# Tuning a minibinder against the helical surface of VPS28

The binder covered a mostly helical surface of vacuolar protein sorting-associated protein 28 homolog (VPS28), where nonpolar and aromatic side chains lay among charged ones. All structures and binding changes here were computed from predicted interfaces, not measured.

Target sequence: MLGASSTGSIGDVNPDLLQEVRLYENSVERERVDNMSELYAVLNALECLEKVFSRDCVAAKEYTAECSKLLVQYKVALRLVQCDIDEFVKKYRVECPAALERIREDRPITVKDDKGNTLKCIAEIVEMFITFLDQLKLNVRAVDELFPTLNELNVSISSMITLPDNFDAKLKVIQWHDKLKNMTASEEVTDEDARQMIFDLETAYNSFTRFLHNS

Starting binder, 68 residues: MTLEEIADKFLEELDNDDDSFYIFPAISQGFSEEELFYLLTEKILKKGNSKKLYKFFKEFFKYFIFKR

In silico complex, binder last:
Amino acid sequence: MLGASSTGSIGDVNPDLLQEVRLYENSVERERVDNMSELYAVLNALECLEKVFSRDCVAAKEYTAECSKLLVQYKVALRLVQCDIDEFVKKYRVECPAALERIREDRPITVKDDKGNTLKCIAEIVEMFITFLDQLKLNVRAVDELFPTLNELNVSISSMITLPDNFDAKLKVIQWHDKLKNMTASEEVTDEDARQMIFDLETAYNSFTRFLHNS
Amino acid sequence: MTLEEIADKFLEELDNDDDSFYIFPAISQGFSEEELFYLLTEKILKKGNSKKLYKFFKEFFKYFIFKR
């Protein structure tokens, strides 16, 4: 148990507890212990950072920068240890629920969850396209029946931040939205306009799905 | 020694880049790991020294966790 390393620290409280412990026997074991210490450190540092942020002890900008660094460090440390993180946490009794949540979300709490928001936006956009096209194909022509769905489509497709502002499907939805917005509720779209809307919005829907498959 | 005085001592030892620490005596005086971790976290992060906090946890693992 007693290692070759000497004690160097001052301020010892109990001399009987002053023992230097040799941590490892060779360079392979040393590297393993070093890698595990990195993983342990990032988990605890992240957990503590979350708690001090919740207490307003650090500004949001500084928290975001530090949390982002720790999430990268976590990925590196986990790759080097190559373990099941839940087993590691259990074995070494690491109390880090906030850290594990940040790791699962893979983002600081201050950064919007673009991945989850993007999927929700996509589902809403697809639903609204299908619903609106079905209305037109079932011969719905009254503006007060068509506009709510078209408005929801316009809001949803405009909320998708990963979609370019000049994307062709978005522009077509805006054009028809503007036209129906200027009509009275009891007014009906003409059959000619309905046929053009079906063509335009089917083309827009196909373009949107192609964008999703190429992203 | 109070927990505050122990925390300050740990921070001083970490600043000196000493490869040897007497961290174990502070733990054996009956202070909980949780209490020490939060106090050190507050002291270190309020002063913008997150690298020091990271170093503390690495050393703590090596000396007190891995072989336990």
């Amino acid at each position: 148990m007693l290692g070759a390393s000497s004690t160097g620290s001052i301020g010892d409280v109990n001399p009987d507890l002053l023992q230097e412990v040799r941590l490892y026997e060779n360079s392979v074991e040393r590297e393993r212990v070093d890698n595990m210490s990195e993983l342990y450190a990032v988990l605890n540092a992240l957990e503590c950072l979350e708690k001090v942020f919740s207490r307003d002890c650090v500004a949001a900008k500084e928290y975001t920068a530090e949390c982002s660094k720790l999430l990268v460090q976590y990925k590196v440390a986990l790759r080097l240890v190559q373990c099941d993180i839940d087993e590691f946490v259990k074995k070494y009794r690491v109390e880090c629920p906030a850290a594990l949540e940040r790791i699962r979300e893979d983002r600081p709490i201050t950064v919007k969850d673009d991945k989850g928001n993007t999927l929700k936006c996509i589902a809403e956009i697809v639903e609204m396209f299908i619903t609106f096209l079905d209305q037109l194909k079932l011969n719905v022509r009254a503006v007060d029946e068509l506009f709510p769905t078209l408005n929801e489509l316009n809001v949803s497709i405009s909320s998708m931040i990963t979609l370019p502002d000049n994307f062709d499907a978005k522009l077509k939805v805006i054009q028809w939205h503007d036209k129906l917005k200027n009509m009275t509720a009891s007014e009906e779209v003409t059959d000619e306009d309905a046929r053009q809307m079906i063509f335009d919005l089917e083309t827009a829907y196909n373009s949107f799905t192609r964008f999703l498959h190429n992203s | 020694m109070t927990l505050e005085e122990i925390a300050d001592k740990f921070l001083e030892e970490l600043d000196n880049d000493d490869d040897s620490f007497y961290i174990f005596p502070a733990i054996s005086q009956g202070f909980s790991e949780e209490e020490l971790f939060y106090l050190l976290t507050e002291k270190i992060l309020k002063k913008g020294n997150s690298k020091k906090l990271y170093k503390f946890f690495k050393e703590f693992f090596k000396y007190f966790i891995f072989k336990r």

The binder's fourth helix laid Y54, F57, F61 and I65 along a strip that included target M36, Y40, A41, A45 and Y92. Beside them, binder K58 and K62 formed salt bridges with target E38 and D34, respectively. Each variant was made from and compared with the baseline, meaning the best design so far.

## Variant 1

For the Q29R, F60Q and F61W variant, predicted affinity declined sharply. Binder F61 had rested against target M36, S37, Y40 and Y92, with F60 grazing target Y40 and Q29 making no steady contact. The variant could not be placed reliably, so disruption of that aromatic patch was only a plausible explanation.

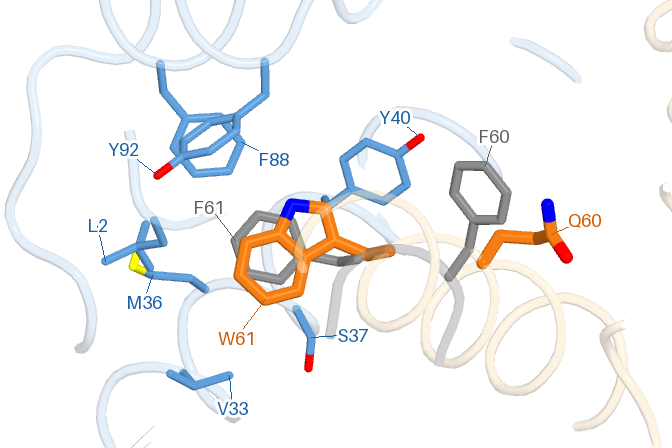
Binder F61W and F60Q near target M36, Y40 and Y92, with old side chains gray, new ones orange and target residues blue. Here and below, any dashes link polar atoms that lie close in one sampled model; the text follows the consensus of the predictions, so the two can differ.

## Variant 2

With E13S, F61L and K62M engineered in, the target was predicted to find the binder a far looser partner. Binder E13 lay outside the interface, but leucine removed the ring at 61, and methionine could not replace K62's salt bridge to target D34. Either loss may have mattered, though the new pose was uncertain.

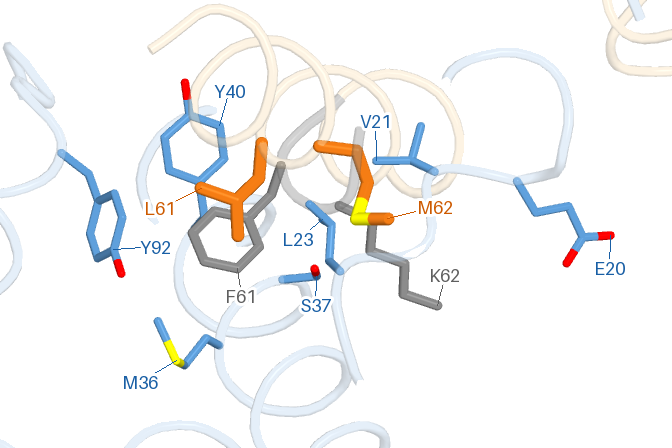
Binder F61L and K62M near target L23, M36, S37 and Y40.

## Variant 3

When K9H, L53G and F61W were introduced, modelled binding declined. Binder K9 had no regular partner, and L53 only brushed target A45. Glycine could have destabilized helix 4, or tryptophan fitted poorly, but no dependable pose emerged to distinguish these ideas.

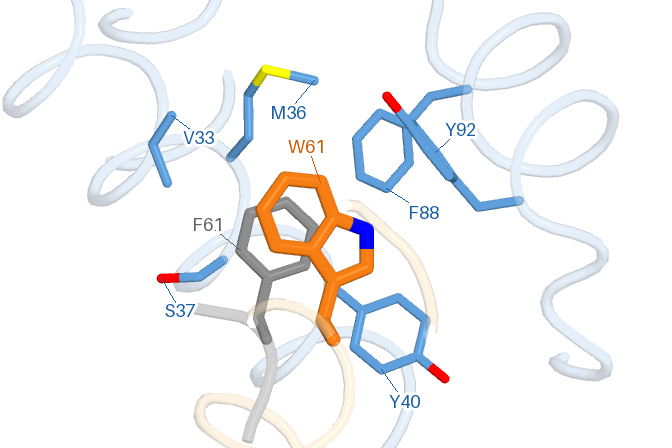
Binder F61W beside target M36, S37, Y40 and Y92.

## Variant 4

The short version for S20A, L53V and Y54W: worse predicted binding. Binder S20 was a loop residue off the interface, whereas Y54 had hydrogen-bonded to target E38. Tryptophan lacks that hydroxyl, and valine suits helices less than leucine does, but the binding geometry remained unresolved.

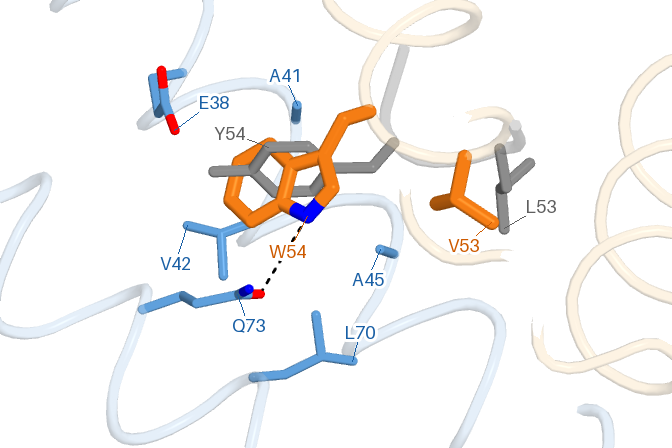
Binder Y54W and L53V near target E38, A41, V42 and A45.

## Variant 5

Where S20K and F21S were made, computed affinity was roughly preserved. The binder shifted and its new loop lysine reached target Q19 and E20, while position 21 stayed disengaged. The added peripheral contact brought no evident benefit, so the baseline stood.

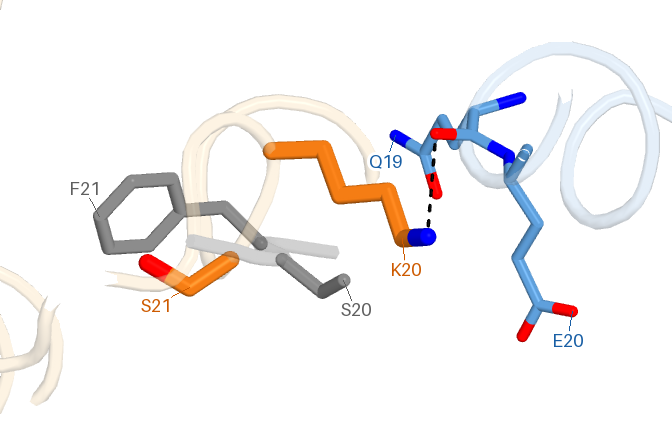
Binder S20K and F21S near target Q19 and E20, with the old binder overlaid on the new pose.

## Variant 6

For the Y22S, F57L and F66K variant, predicted affinity fell. Binder Y22 had only skimmed target I10, but F57 had spanned target Y40 to C48, and F66 had covered V33 and M36. Losing aromatic surface was a reasonable suspect, although the new arrangement was unclear.

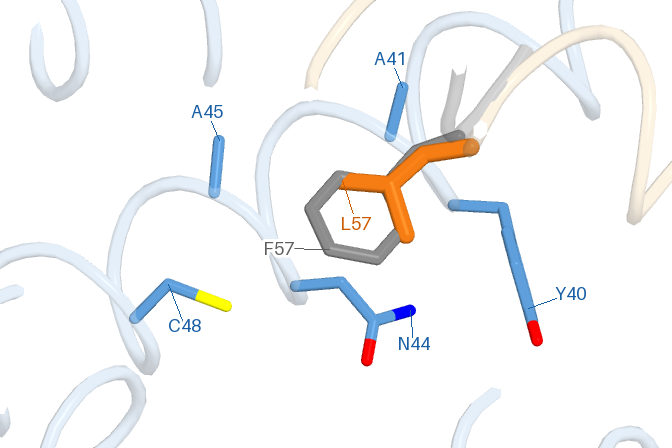
Binder F57L beside target Y40, A41, N44, A45 and C48.

## Variant 7

Engineering in F24V, Y38A and F61R gave the target a much looser predicted partner. Binder F24 had touched target L17, and Y38 had grazed target K51. Arginine at 61 brought charge to a largely nonpolar site, a likely cost that could not be confirmed without a trustworthy pose.

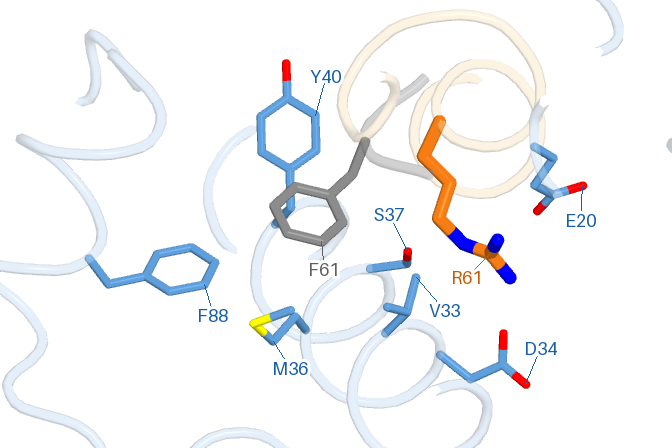
Binder F61R near target D34, M36, S37 and Y40.

## Variant 8

When P25D and F61W entered the baseline, computed binding weakened. Binder W61 kept phenylalanine's partners and added target V33, but the pose moved and binder F66 lost target M36. The larger ring may have displaced its neighbor, though position 25 could have acted indirectly from helix 2.

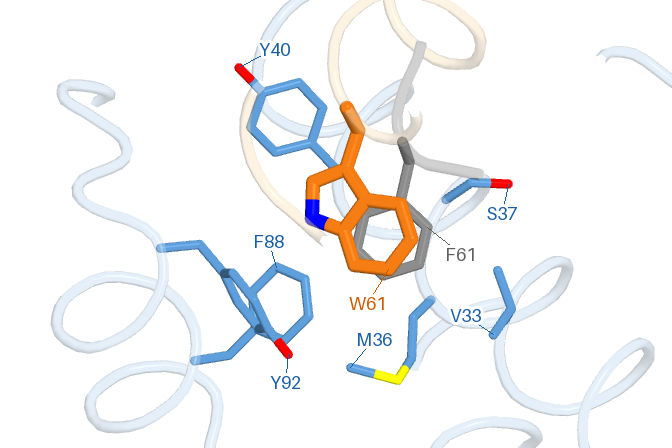
Binder F61W among target V33, M36, Y40 and Y92.

## Variant 9

The short version for Y22S, Y54Q and K58R: little expected change in binding. Binder Q54 hydrogen-bonded to target Q73 instead of E38, R58 preserved the E38 salt bridge, and S22 made no lasting contact. Gains and losses elsewhere may have cancelled out, and the starting design remained the baseline.

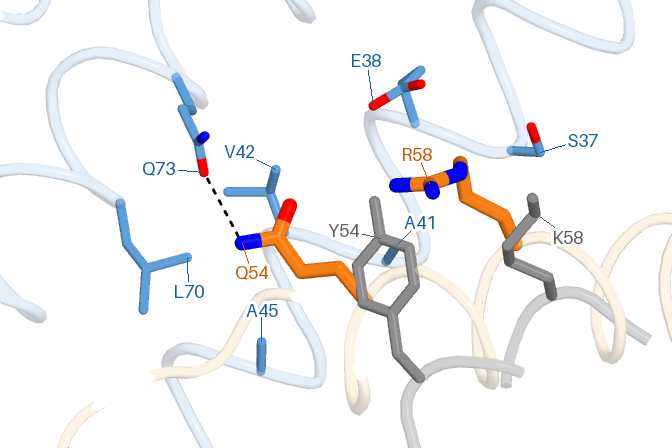
Binder Y54Q and K58R near target S37, E38, A41 and Q73.

## Variant 10

Where S20M, F60L and F66I were made, predicted affinity slipped. The binder gave up rings beside target Y40 and over V33 and M36, while its position 20 had been uninvolved. Smaller aliphatic groups perhaps covered that surface less well, but their placement was uncertain.

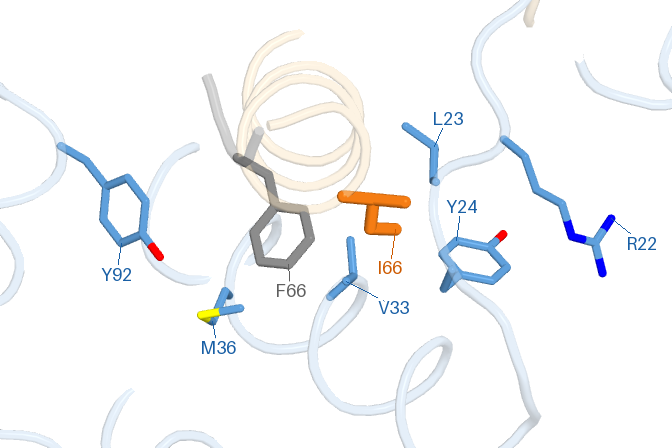
Binder F66I near target V33, M36 and Y92, with the variant overlaid on the earlier pose.

## Variant 11

For the K47M and K51E variant, predicted affinity improved. Neither position, in helices 3 and 4 respectively, touched the target steadily before or after. The binder resettled, bringing L45 and L53 onto target C48, while its T41 lost target C48 and V52 and its S50 lost a hydrogen bond to target E66.

These contacts did not clearly explain the gain, though reduced positive charge may have contributed. Both mutations were carried forward as the new baseline.

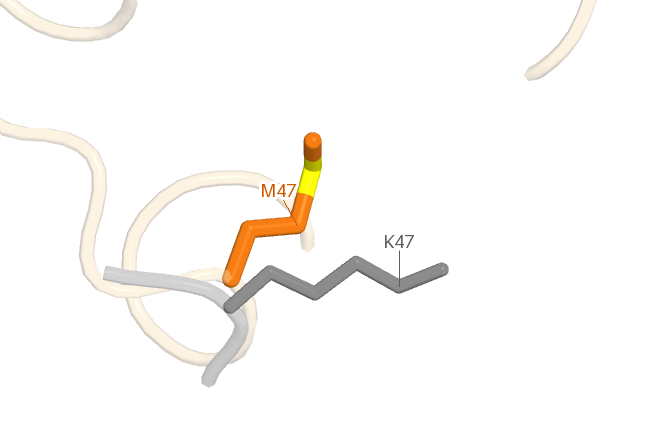
Binder K47M, with the old binder overlaid on the new pose and no target residue close enough to draw.

## Variant 12

With Y54Q and F57L built in, the target was expected to find this binder a looser partner. Binder Q54 hydrogen-bonded to target Q73 but lost tyrosine's E38 bond and its packing against A41, V42 and L70. Binder L57 no longer reached target Y40 or C48, suggesting that the smaller pair underfilled the central interface.

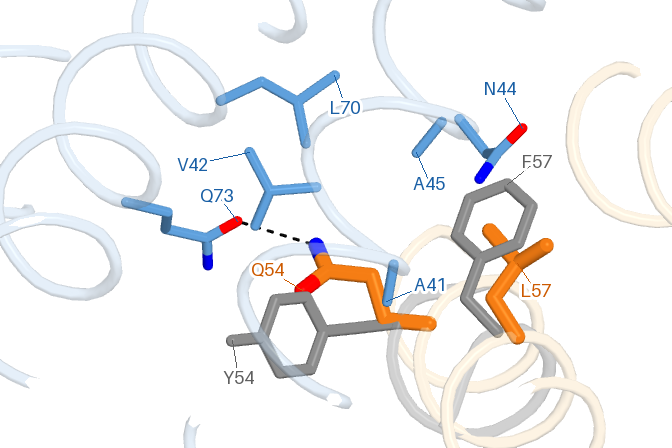
Binder Y54Q and F57L near target A41, N44 and Q73, with the old binder overlaid on the new pose.

## Variant 13

When L45I, K58R and I65L were introduced, modelled binding declined. Binder L65 still met target Y40 and Y92, and R58 kept the bridge to target E38 while leaving A41. Binder I45 lost leucine's hold on target C48, a possible cause that this combination could not isolate.

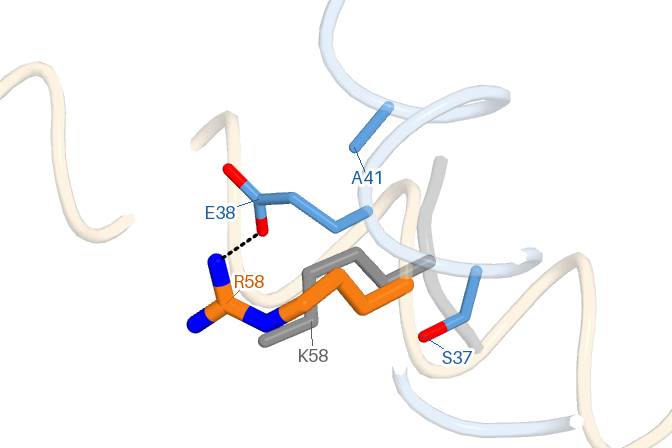
Binder K58R beside target S37, E38 and A41.

## Variant 14

The short version for N16D and I23V: weaker binding was predicted. Neither site, in helices 1 and 2, engaged the target in either form. Binder T41 replaced L45 against target C48, and S50 regained its bond to target E66, leaving no obvious explanation in the contacts.

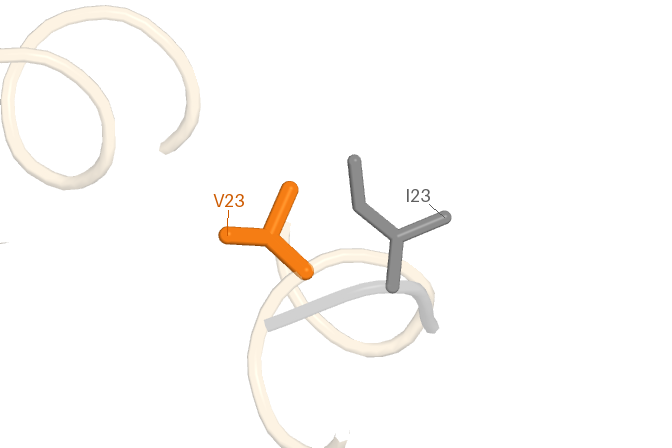
Binder I23V, with the old binder overlaid on the new pose and no target residue near enough to show.

## Variant 15

Where Y22F, L45F and K58Q were made, computed affinity dropped steeply. Binder F22 stayed off the interface, and F45 traded target C48 for L49 and E66. Binder Q58 retained target S37 but lost A41 and the E38 salt bridge. Losing that charge pair may have outweighed new helix 3 contacts with target K51 and R55.

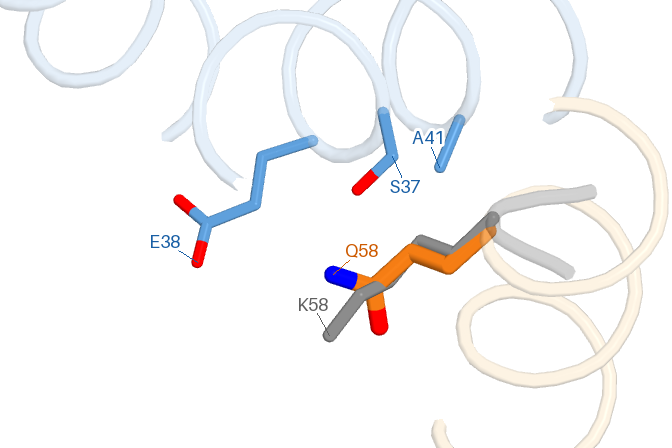
Binder K58Q beside target S37, E38 and A41.

## Variant 16

For the A26V and Y54Q variant, predicted affinity declined. Binder position 26 remained out of contact. Binder Q54 kept target A41 and again bonded to Q73, but gave up E38, V42 and L70. Tyrosine's broader coverage may have helped this baseline, although glutamine had been tolerated in variant 9.

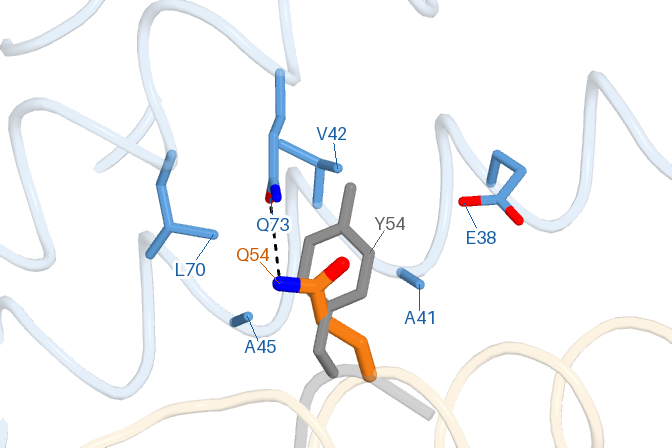
Binder Y54Q near target E38, A41, L70 and Q73.

## Variant 17

With F10V, Y38L and K58R engineered in, the target was predicted to find the binder a tighter partner. Binder L38 settled against target C48 and K51, where tyrosine had made no steady contact. Binder R58 kept the bridge to target E38, and position 10 stayed outside the interface.

Along helix 3, binder E34 gained a salt bridge to target K51, and T41 recovered target C48 and V52. Meanwhile, binder L45 and L53 left C48, and Y54 lost its bond to target E38. The smaller leucine may have let helix 3 sit closer, but it was never tested alone. All three mutations were kept.

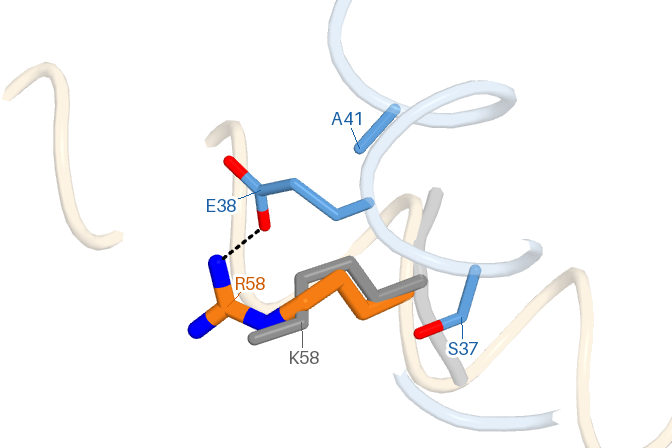
Binder K58R next to target S37, E38 and A41.

## The best design and what the target favored

Variant 17 was the overall best: MTLEEIADKVLEELDNDDDSFYIFPAISQGFSEEELFLLLTEKILKMGNSEKLYKFFREFFKYFIFKR

It carried F10V, Y38L, K47M, K51E and K58R, with a confidently modelled interface and far better predicted binding than the start. In this complex, binder E51 formed a salt bridge with target K69, a contact not seen when that mutation first appeared.

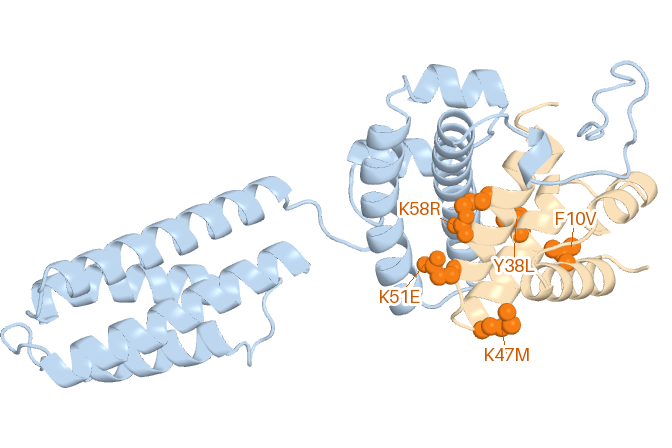
The final complex, with the target pale blue, the binder pale orange and side chains changed from the start as orange spheres.

The predictions favored a nonpolar, largely aromatic core: binder F57 over target Y40, A41 and A45, F61 and I65 around Y40 and Y92, and F66 over V33 and M36. Tyrosine looked the safest choice at binder position 54. Around that core they favored complementary charges, with binder K62 facing target D34, lysine or arginine at 58 facing target E38, and binder E34 and E51 facing target K51 and K69. On helix 3, the modestly sized L38 and T41 suited the patch around target C48.

The predictions argued against replacing binder F61, since every variant with tryptophan, leucine or arginine there fared worse. They also discouraged removing the rings at 57 or 66 and neutralizing 58 or 62. Because mutations always came in groups, these preferences remained inferences, with keeping F61 the best supported.